The target is phosphoribosylglycinamide formyltransferase from Vagococcus: MRVAIFASGSGSNFQALVESFKQEEIPGKLVCLFCDQEEAYVIKRAEKENVPYFVLPKKKTQTKADYEKQIIHLLETARVDLICLAGYMKILGKELLEAYPNRIINLHPSLLPKFPGAHSIEEFYNSSEKETGITIHLVDKGVDTGPIIFQKKISRQEQDSLEDLTGKIHELEHRYYPKIIAEFIRENVAE

The starting design is a 63-residue minibinder: MAKILIAVNKDPEPFQKLFAEAAKENGISDVPVTLKDKSIVIDLEILELLSEKQKEKLRELLE

Backbone model:
């Protein structure tokens, strides 16, 4: 499978995935990064790691459908088979979902369906919940509602700061996202 | 006008030649290809002009 990673920001999960591809822990090929932000730090990571990348900001006058058709054109030109979201901040629309059915994977820092959305770690930290974790899932029409592929739980320690918890979540993400992508590729490379 | 940035943390010249060739074949004599460090900035329209052979070459360069 030919893989594109989508990211909008710092790209720590992009970094972990690149390292796993270079160590041949993930079957298939990392073809490119797609980034929607011209000044995202993940671009610097791709440059340092010698990973090809495309940067395409969305214009405010552009519909989501037209923007996604441009993205699809990039991905088809590069023959991308699988999209891995790694801190990509836009909600996917119909065009991408229909072009890549069951071929878009997301990583979310909670035990979905608990704490969906962009502030899940902070919301958990401020709650009375004692357990959180990560969810890896296929993307569908909803926000954080697609079929779950994998979950991994951690328990809060009373002395954990928000920063401590965020660090534990990142360790879990960096450990498991590469492994689950590798398993997904092996199960779906029948042809 | 949509622009894309293609990383060429390799020699950028093969990418630049590929896009210039596609533009020329489609009657575009001045391809606005900007080098920025280790990357190439082009108009997205140039990517749309690639023949199937040129798309295959791009895929090889990306590998």

The site comprises a target strand, Tyr53 to Leu56, a helix bearing Gln70, His73, Leu74 and Thr77, and nearby loops. The binder pairs its first strand with the target strand and rests its second and third helices alongside. All structures and outcomes here are computed, not measured.

The first design changes Leu44 to Ile and Glu48 to Met in the binder's second helix. Leu44 touches target Gln70 and Leu74, and Glu48 touches target His73. Together the substitutions are predicted to render the binder more potent. Ile44 also reaches target Leu56 while Met48 stays against His73, suggesting better nonpolar packing. This design becomes the parent sequence, the basis for further substitutions.

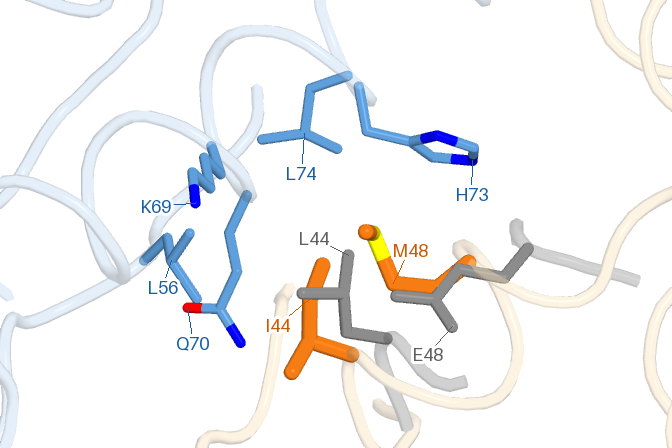
Leu44 to Ile and Glu48 to Met, with old side chains gray, new ones orange, and target residues, including Leu56, His73 and Leu74, blue. Each close-up shows one of several predicted models, with close polar atoms joined by dashes; some don't hold up in repeat predictions, and the text doesn't count them.

Ala7 to Pro, Asn9 to Lys, Ile44 to Pro and Leu62 to Gln alter residues facing target Tyr53, Asn50, Leu56 and Pro52, respectively. The variant loses heavily on predicted affinity. No reliable pose emerges; proline lacks an amide hydrogen and may disrupt both strand pairing and the helix.

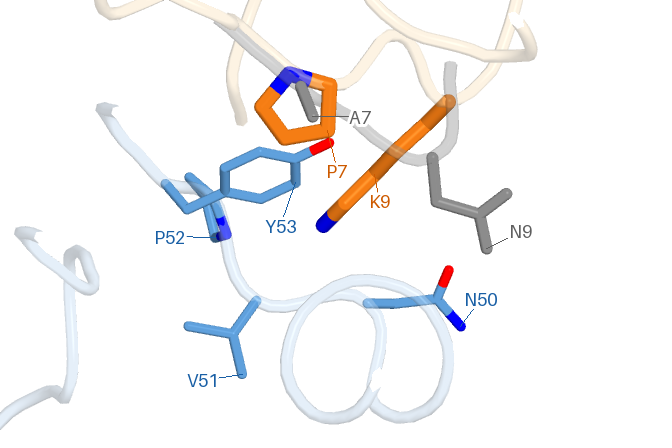
Ala7 to Pro and Asn9 to Lys beside target Asn50 through Tyr53.

The next design combines Ala7 to Phe, Leu47 to Ala, Met48 to Glu and Arg59 to Lys, at contacts with target Tyr53, Leu74, His73 and Thr77. It is expected to leave the binder far less able to bind. Its placement is uncertain, and no single substitution can be blamed.

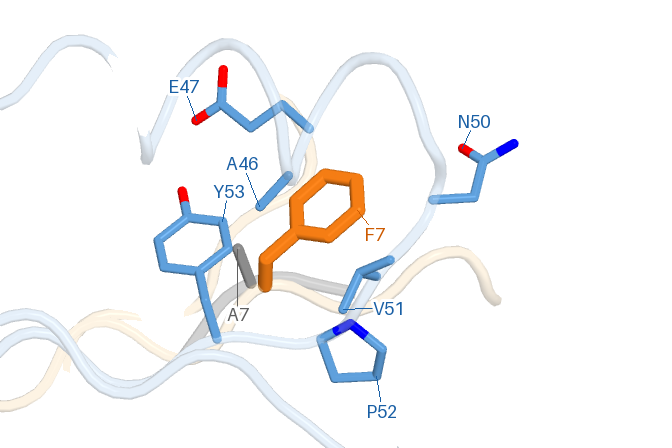
Ala7 to Phe near target Glu47, Val51 and Tyr53.

Lys55 to Ile and Arg59 to Lys change third-helix residues lying against target Thr77, whose backbone accepts a hydrogen bond from Arg59. The pair renders the binder much less potent in the prediction, with no dependable pose. Lysine keeps the charge but may lack arginine's reach.

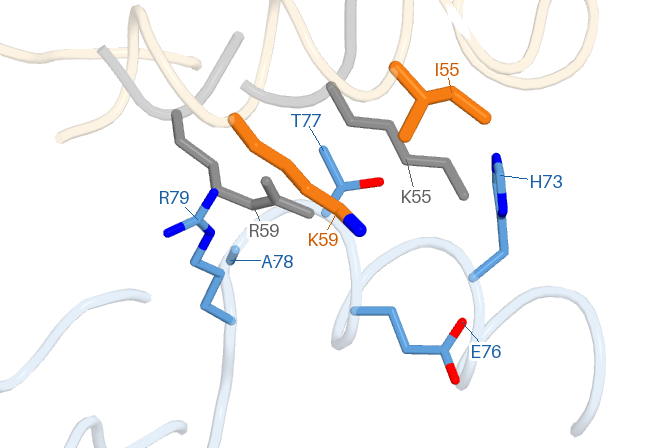
Lys55 to Ile and Arg59 to Lys near target Thr77 and Arg79.

Val8 to Ile enlarges a loop residue with no lasting target contact. The variant ties with the parent sequence on predicted affinity and is not kept. Isoleucine likewise finds no steady partner.

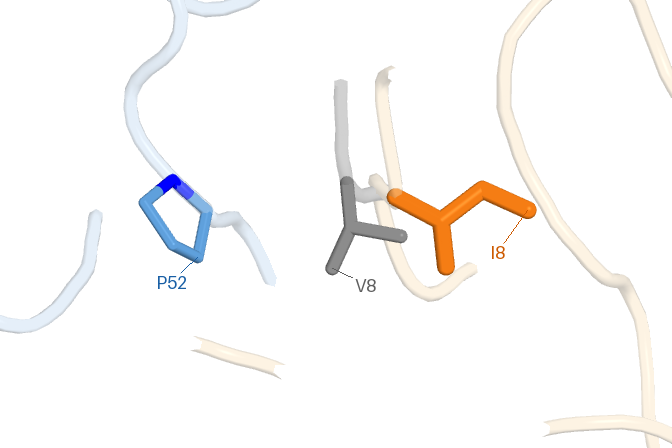
Val8 to Ile near target Pro52.

Ala7 to Glu and Leu62 to Pro affect the residue paired with target Tyr53 and one grazing target Pro52 and Phe54. The binder is expected to be far less able to bind, and cannot be placed reliably. A crowded carboxylate or a distorted helix could be responsible.

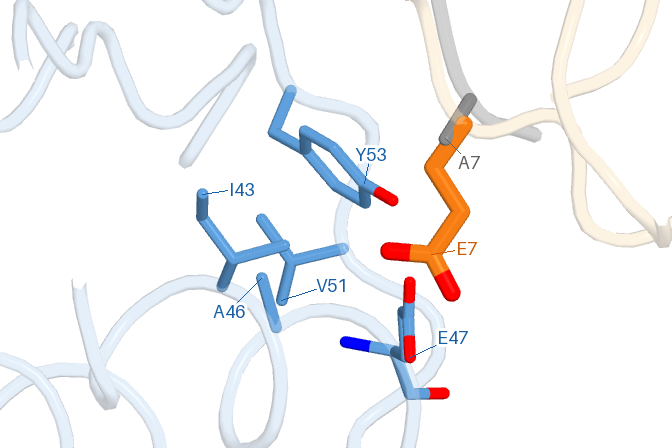
Ala7 to Glu, overlaid on the earlier pose, near target Glu47 and Tyr53.

Leu47 to Arg replaces a side chain resting on target Leu74. This alone is predicted to render the binder far less potent. No convincing complex forms, probably because this hydrophobic contact accommodates a charge poorly.

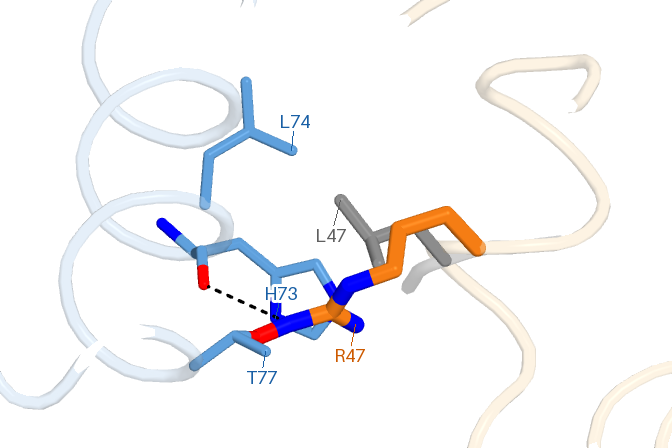
Leu47 to Arg beside target His73, Leu74 and Thr77.

Ala7 to Gly removes a methyl group that touches target Tyr53. The variant wins by a wide margin on predicted affinity and becomes the parent sequence. The backbone hydrogen bond to Tyr53 persists, while binder Ile4 gains target Leu56 and binder Arg59 gains target Ala78. Although glycine usually destabilizes strands, here it may let the binder settle closer.

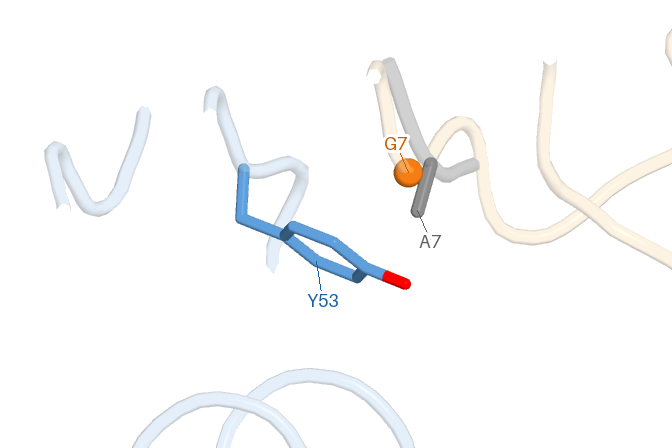
Ala7 to Gly opposite target Tyr53.

Ile44 to Lys, Met48 to Gln, Lys55 to Gln and Leu62 to Phe alter contacts along the target helix and a glancing one with target Phe54. The design is expected to bind less well. Lys44 and Gln55 form hydrogen bonds to that helix and Phe62 meets Phe54, but Gln48 makes little contact and binder Ile4 loses Phe54. The new bonds apparently do not repay the lost packing.

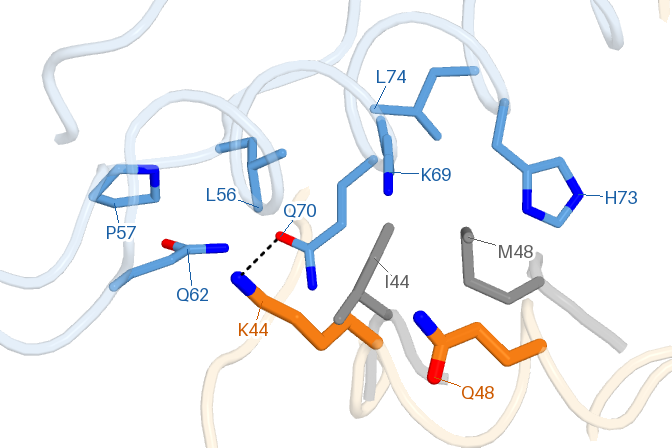
Ile44 to Lys and Met48 to Gln near target Leu56, Gln70 and His73.

Leu5 to Glu changes a residue lying on target Tyr53 and Val55, and Gln16 to Ile one outside the interface. Predicted potency is about unchanged, and neither is kept. Glu5 preserves the packing and backbone pairing, and its new hydrogen bond to Tyr53 may offset repulsion from target Glu47.

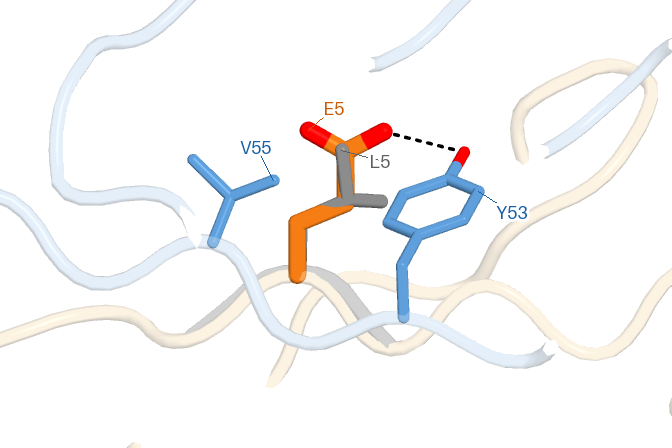
Leu5 to Glu beside target Tyr53 and Val55.

Ile4 to Val shortens a side chain touching target Phe54, Leu56 and Leu74. The variant ties on computed affinity, so Ile4 stays. Valine loses Leu56, but small packing gains by binder Ile44 and Leu58 may compensate.

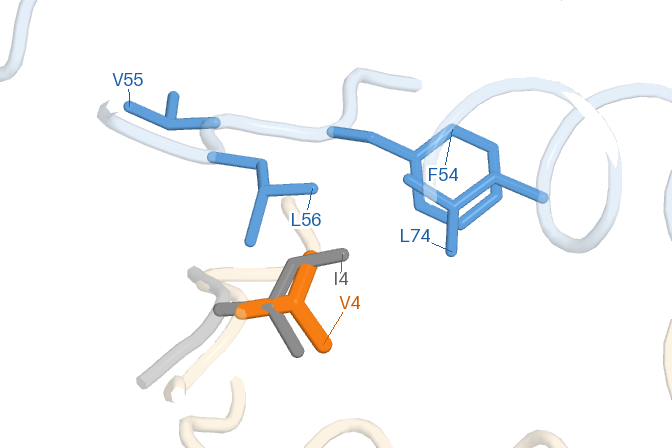
Ile4 to Val among target Phe54, Leu56 and Leu74.

Asn9 to Leu replaces a loop residue that touches target Asn50 and hydrogen-bonds to the backbone of target Val51. The binder is expected to be less able to bind. Leucine lies against target Asn50, Val51 and Pro52 but cannot supply that bond, a likely cost.

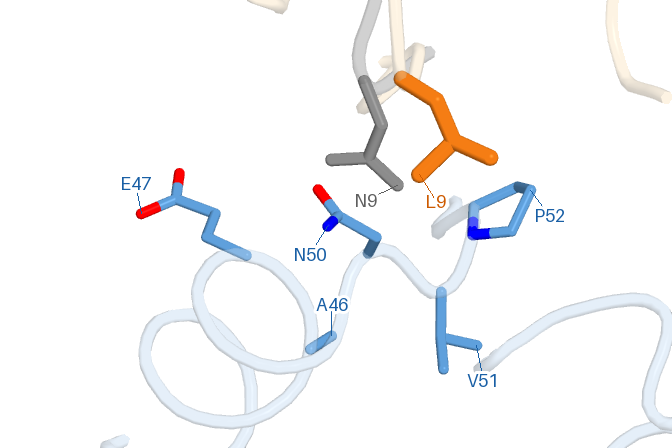
Asn9 to Leu near target Asn50, Val51 and Pro52.

Gly7 to Tyr adds a ring where only backbone meets target Tyr53. It renders the modelled binder far less potent. The ring touches target Glu47, Val51 and Tyr53, yet binder Ile4 and Leu47 both lose target Leu74. Bulk here seems to pry the binder off the hydrophobic patch.

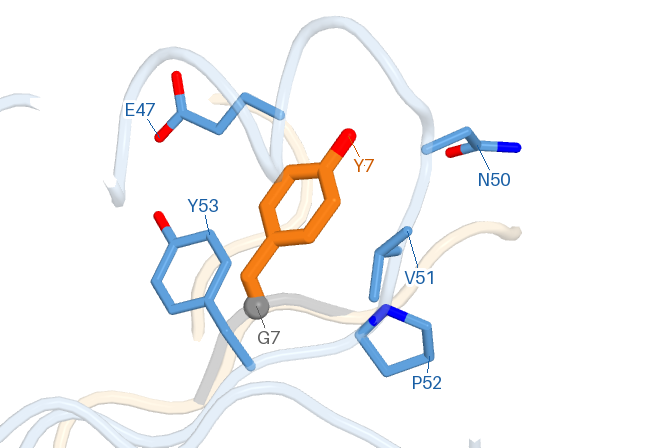
Gly7 to Tyr near target Glu47, Val51 and Tyr53.

Another design joins Asn9 to Lys with Leu58 to Tyr, Leu62 to Met and Glu63 to Asp. Asn9 bonds to target Val51, the leucines only brush the target, and Glu63 forms a salt bridge with target Arg2. The variant wins on predicted affinity and becomes the parent sequence. Tyr58 lies against target Phe54 and Thr77, and Met62 against target Val31, Cys32, Pro52 and Ala78. Asp63 keeps the bridge, while Lys9 touches target Asn50 and Pro52 despite the like charge of target Lys29. Fuller packing by the third helix is a plausible cause, although no substitution is tested alone.

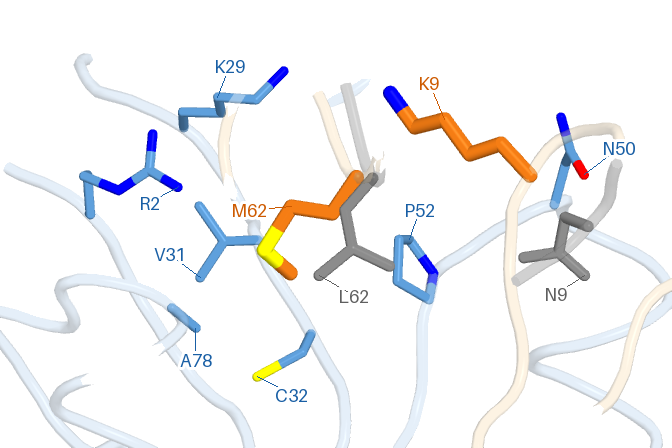
Asn9 to Lys and Leu62 to Met near target Val31, Cys32, Asn50 and Pro52.

Ala2 to Leu and Lys3 to Arg, at marginal contacts, accompany Ile6 to Phe, on target Phe54, and Arg59 to Gln, at a residue bonded to the target backbone at Glu76 and Thr77. The binder is expected to be far less able to bind. Gln59 bonds to target Thr77 and Arg79 but not Glu76, and binder Ile4 and Leu47 lose target Leu74. Crowding by Phe6 or the loss of arginine may be responsible.

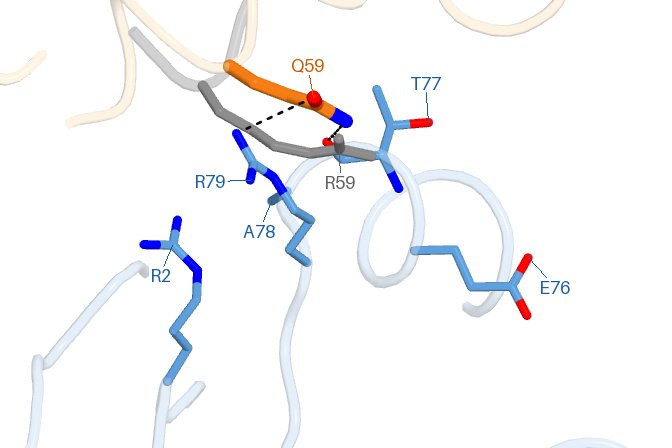
Arg59 to Gln near target Glu76, Thr77 and Arg79.

Leu5 to Phe, Ile44 to Ser, Met48 to His and Lys55 to Val alter contacts with target Tyr53, Leu56, His73 and Thr77, respectively. Predicted potency falls sharply. Of these contacts only His73 survives, and although Ser44 hydrogen-bonds to target Gln70, the lost packing probably matters more.

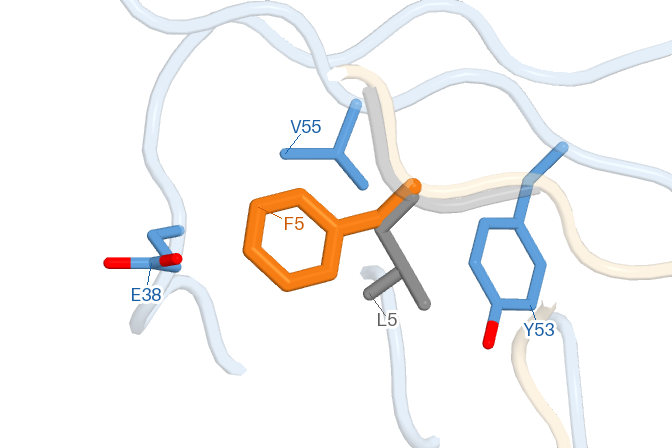
Leu5 to Phe near target Glu38, Tyr53 and Val55.

Lys9 to Gln neutralizes a residue touching target Asn50 and Pro52, close to target Lys29. The variant loses on predicted affinity. Glutamine keeps both contacts and relieves the repulsion, but binder Lys55, Tyr58 and Arg59 each lose some packing. The local contacts do not explain why.

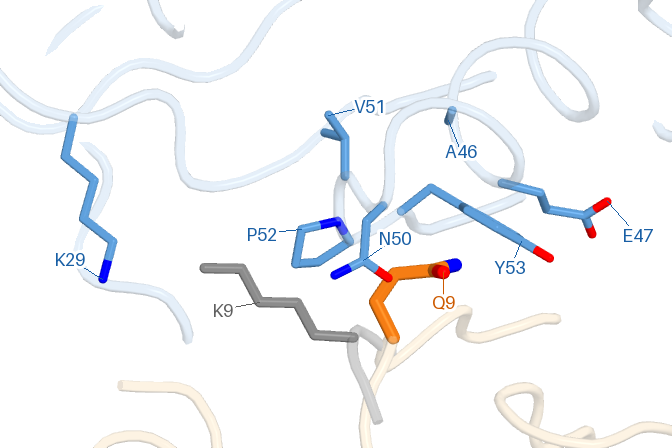
Lys9 to Gln near target Lys29, Asn50 and Pro52.

Lys38 to Tyr and Asp63 to Tyr replace the hydrogen-bond partner of target Asn50 and the salt-bridge partner of target Arg2. The binder is expected to be less able to bind. Tyr38 finds no steady contact, and Tyr63 bonds instead to the backbone of target Val31, apparently a poor exchange.

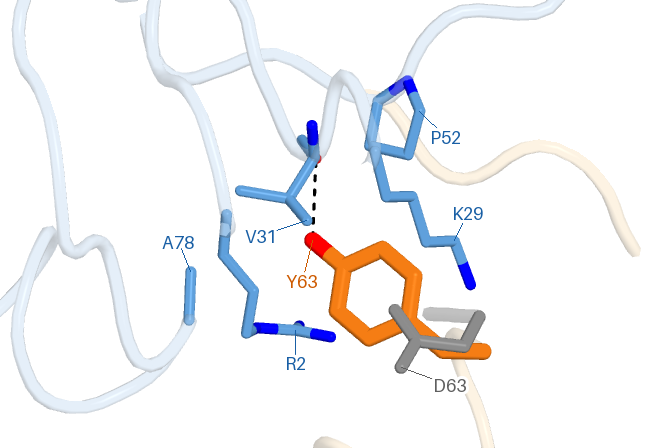
Asp63 to Tyr near target Arg2, Lys29 and Val31.

The best design carries Gly7, Lys9, Ile44, Met48, Tyr58, Met62 and Asp63. It has a confidently modelled interface and is predicted to bind far better than the starting design: MAKILIGVKKDPEPFQKLFAEAAKENGISDVPVTLKDKSIVIDIEILMLLSEKQKEKYRELMD

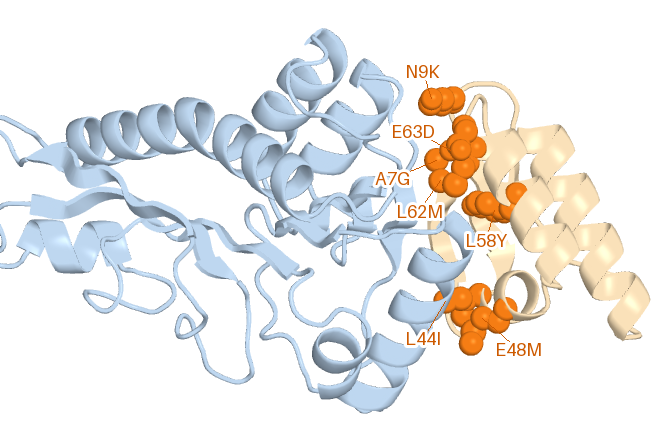
The final complex, with the target pale blue, the binder pale orange and substituted side chains as orange spheres.

The predictions favor a binder whose strand pairs with target Val55 and Tyr53 through positions 5 and 7, with glycine at 7 and some latitude at 5. They favor nonpolar side chains at 4, 6, 44, 47 and 48, covering target Phe54, Leu56, His73 and Leu74. Tyr58 and Met62 extend this packing, and are favored as a set with Lys9 and Asp63. At the rim, the preferred designs keep Lys38 on target Asn50, Lys55 and Arg59 against the end of the target helix, and an acid at 63 for target Arg2. The predictions disfavor bulk at 7, arginine at 47, and leucine or glutamine at 9. Less certainly, they argue against proline in the contacting strand or helices, and against trading nonpolar packing for hydrogen bonds.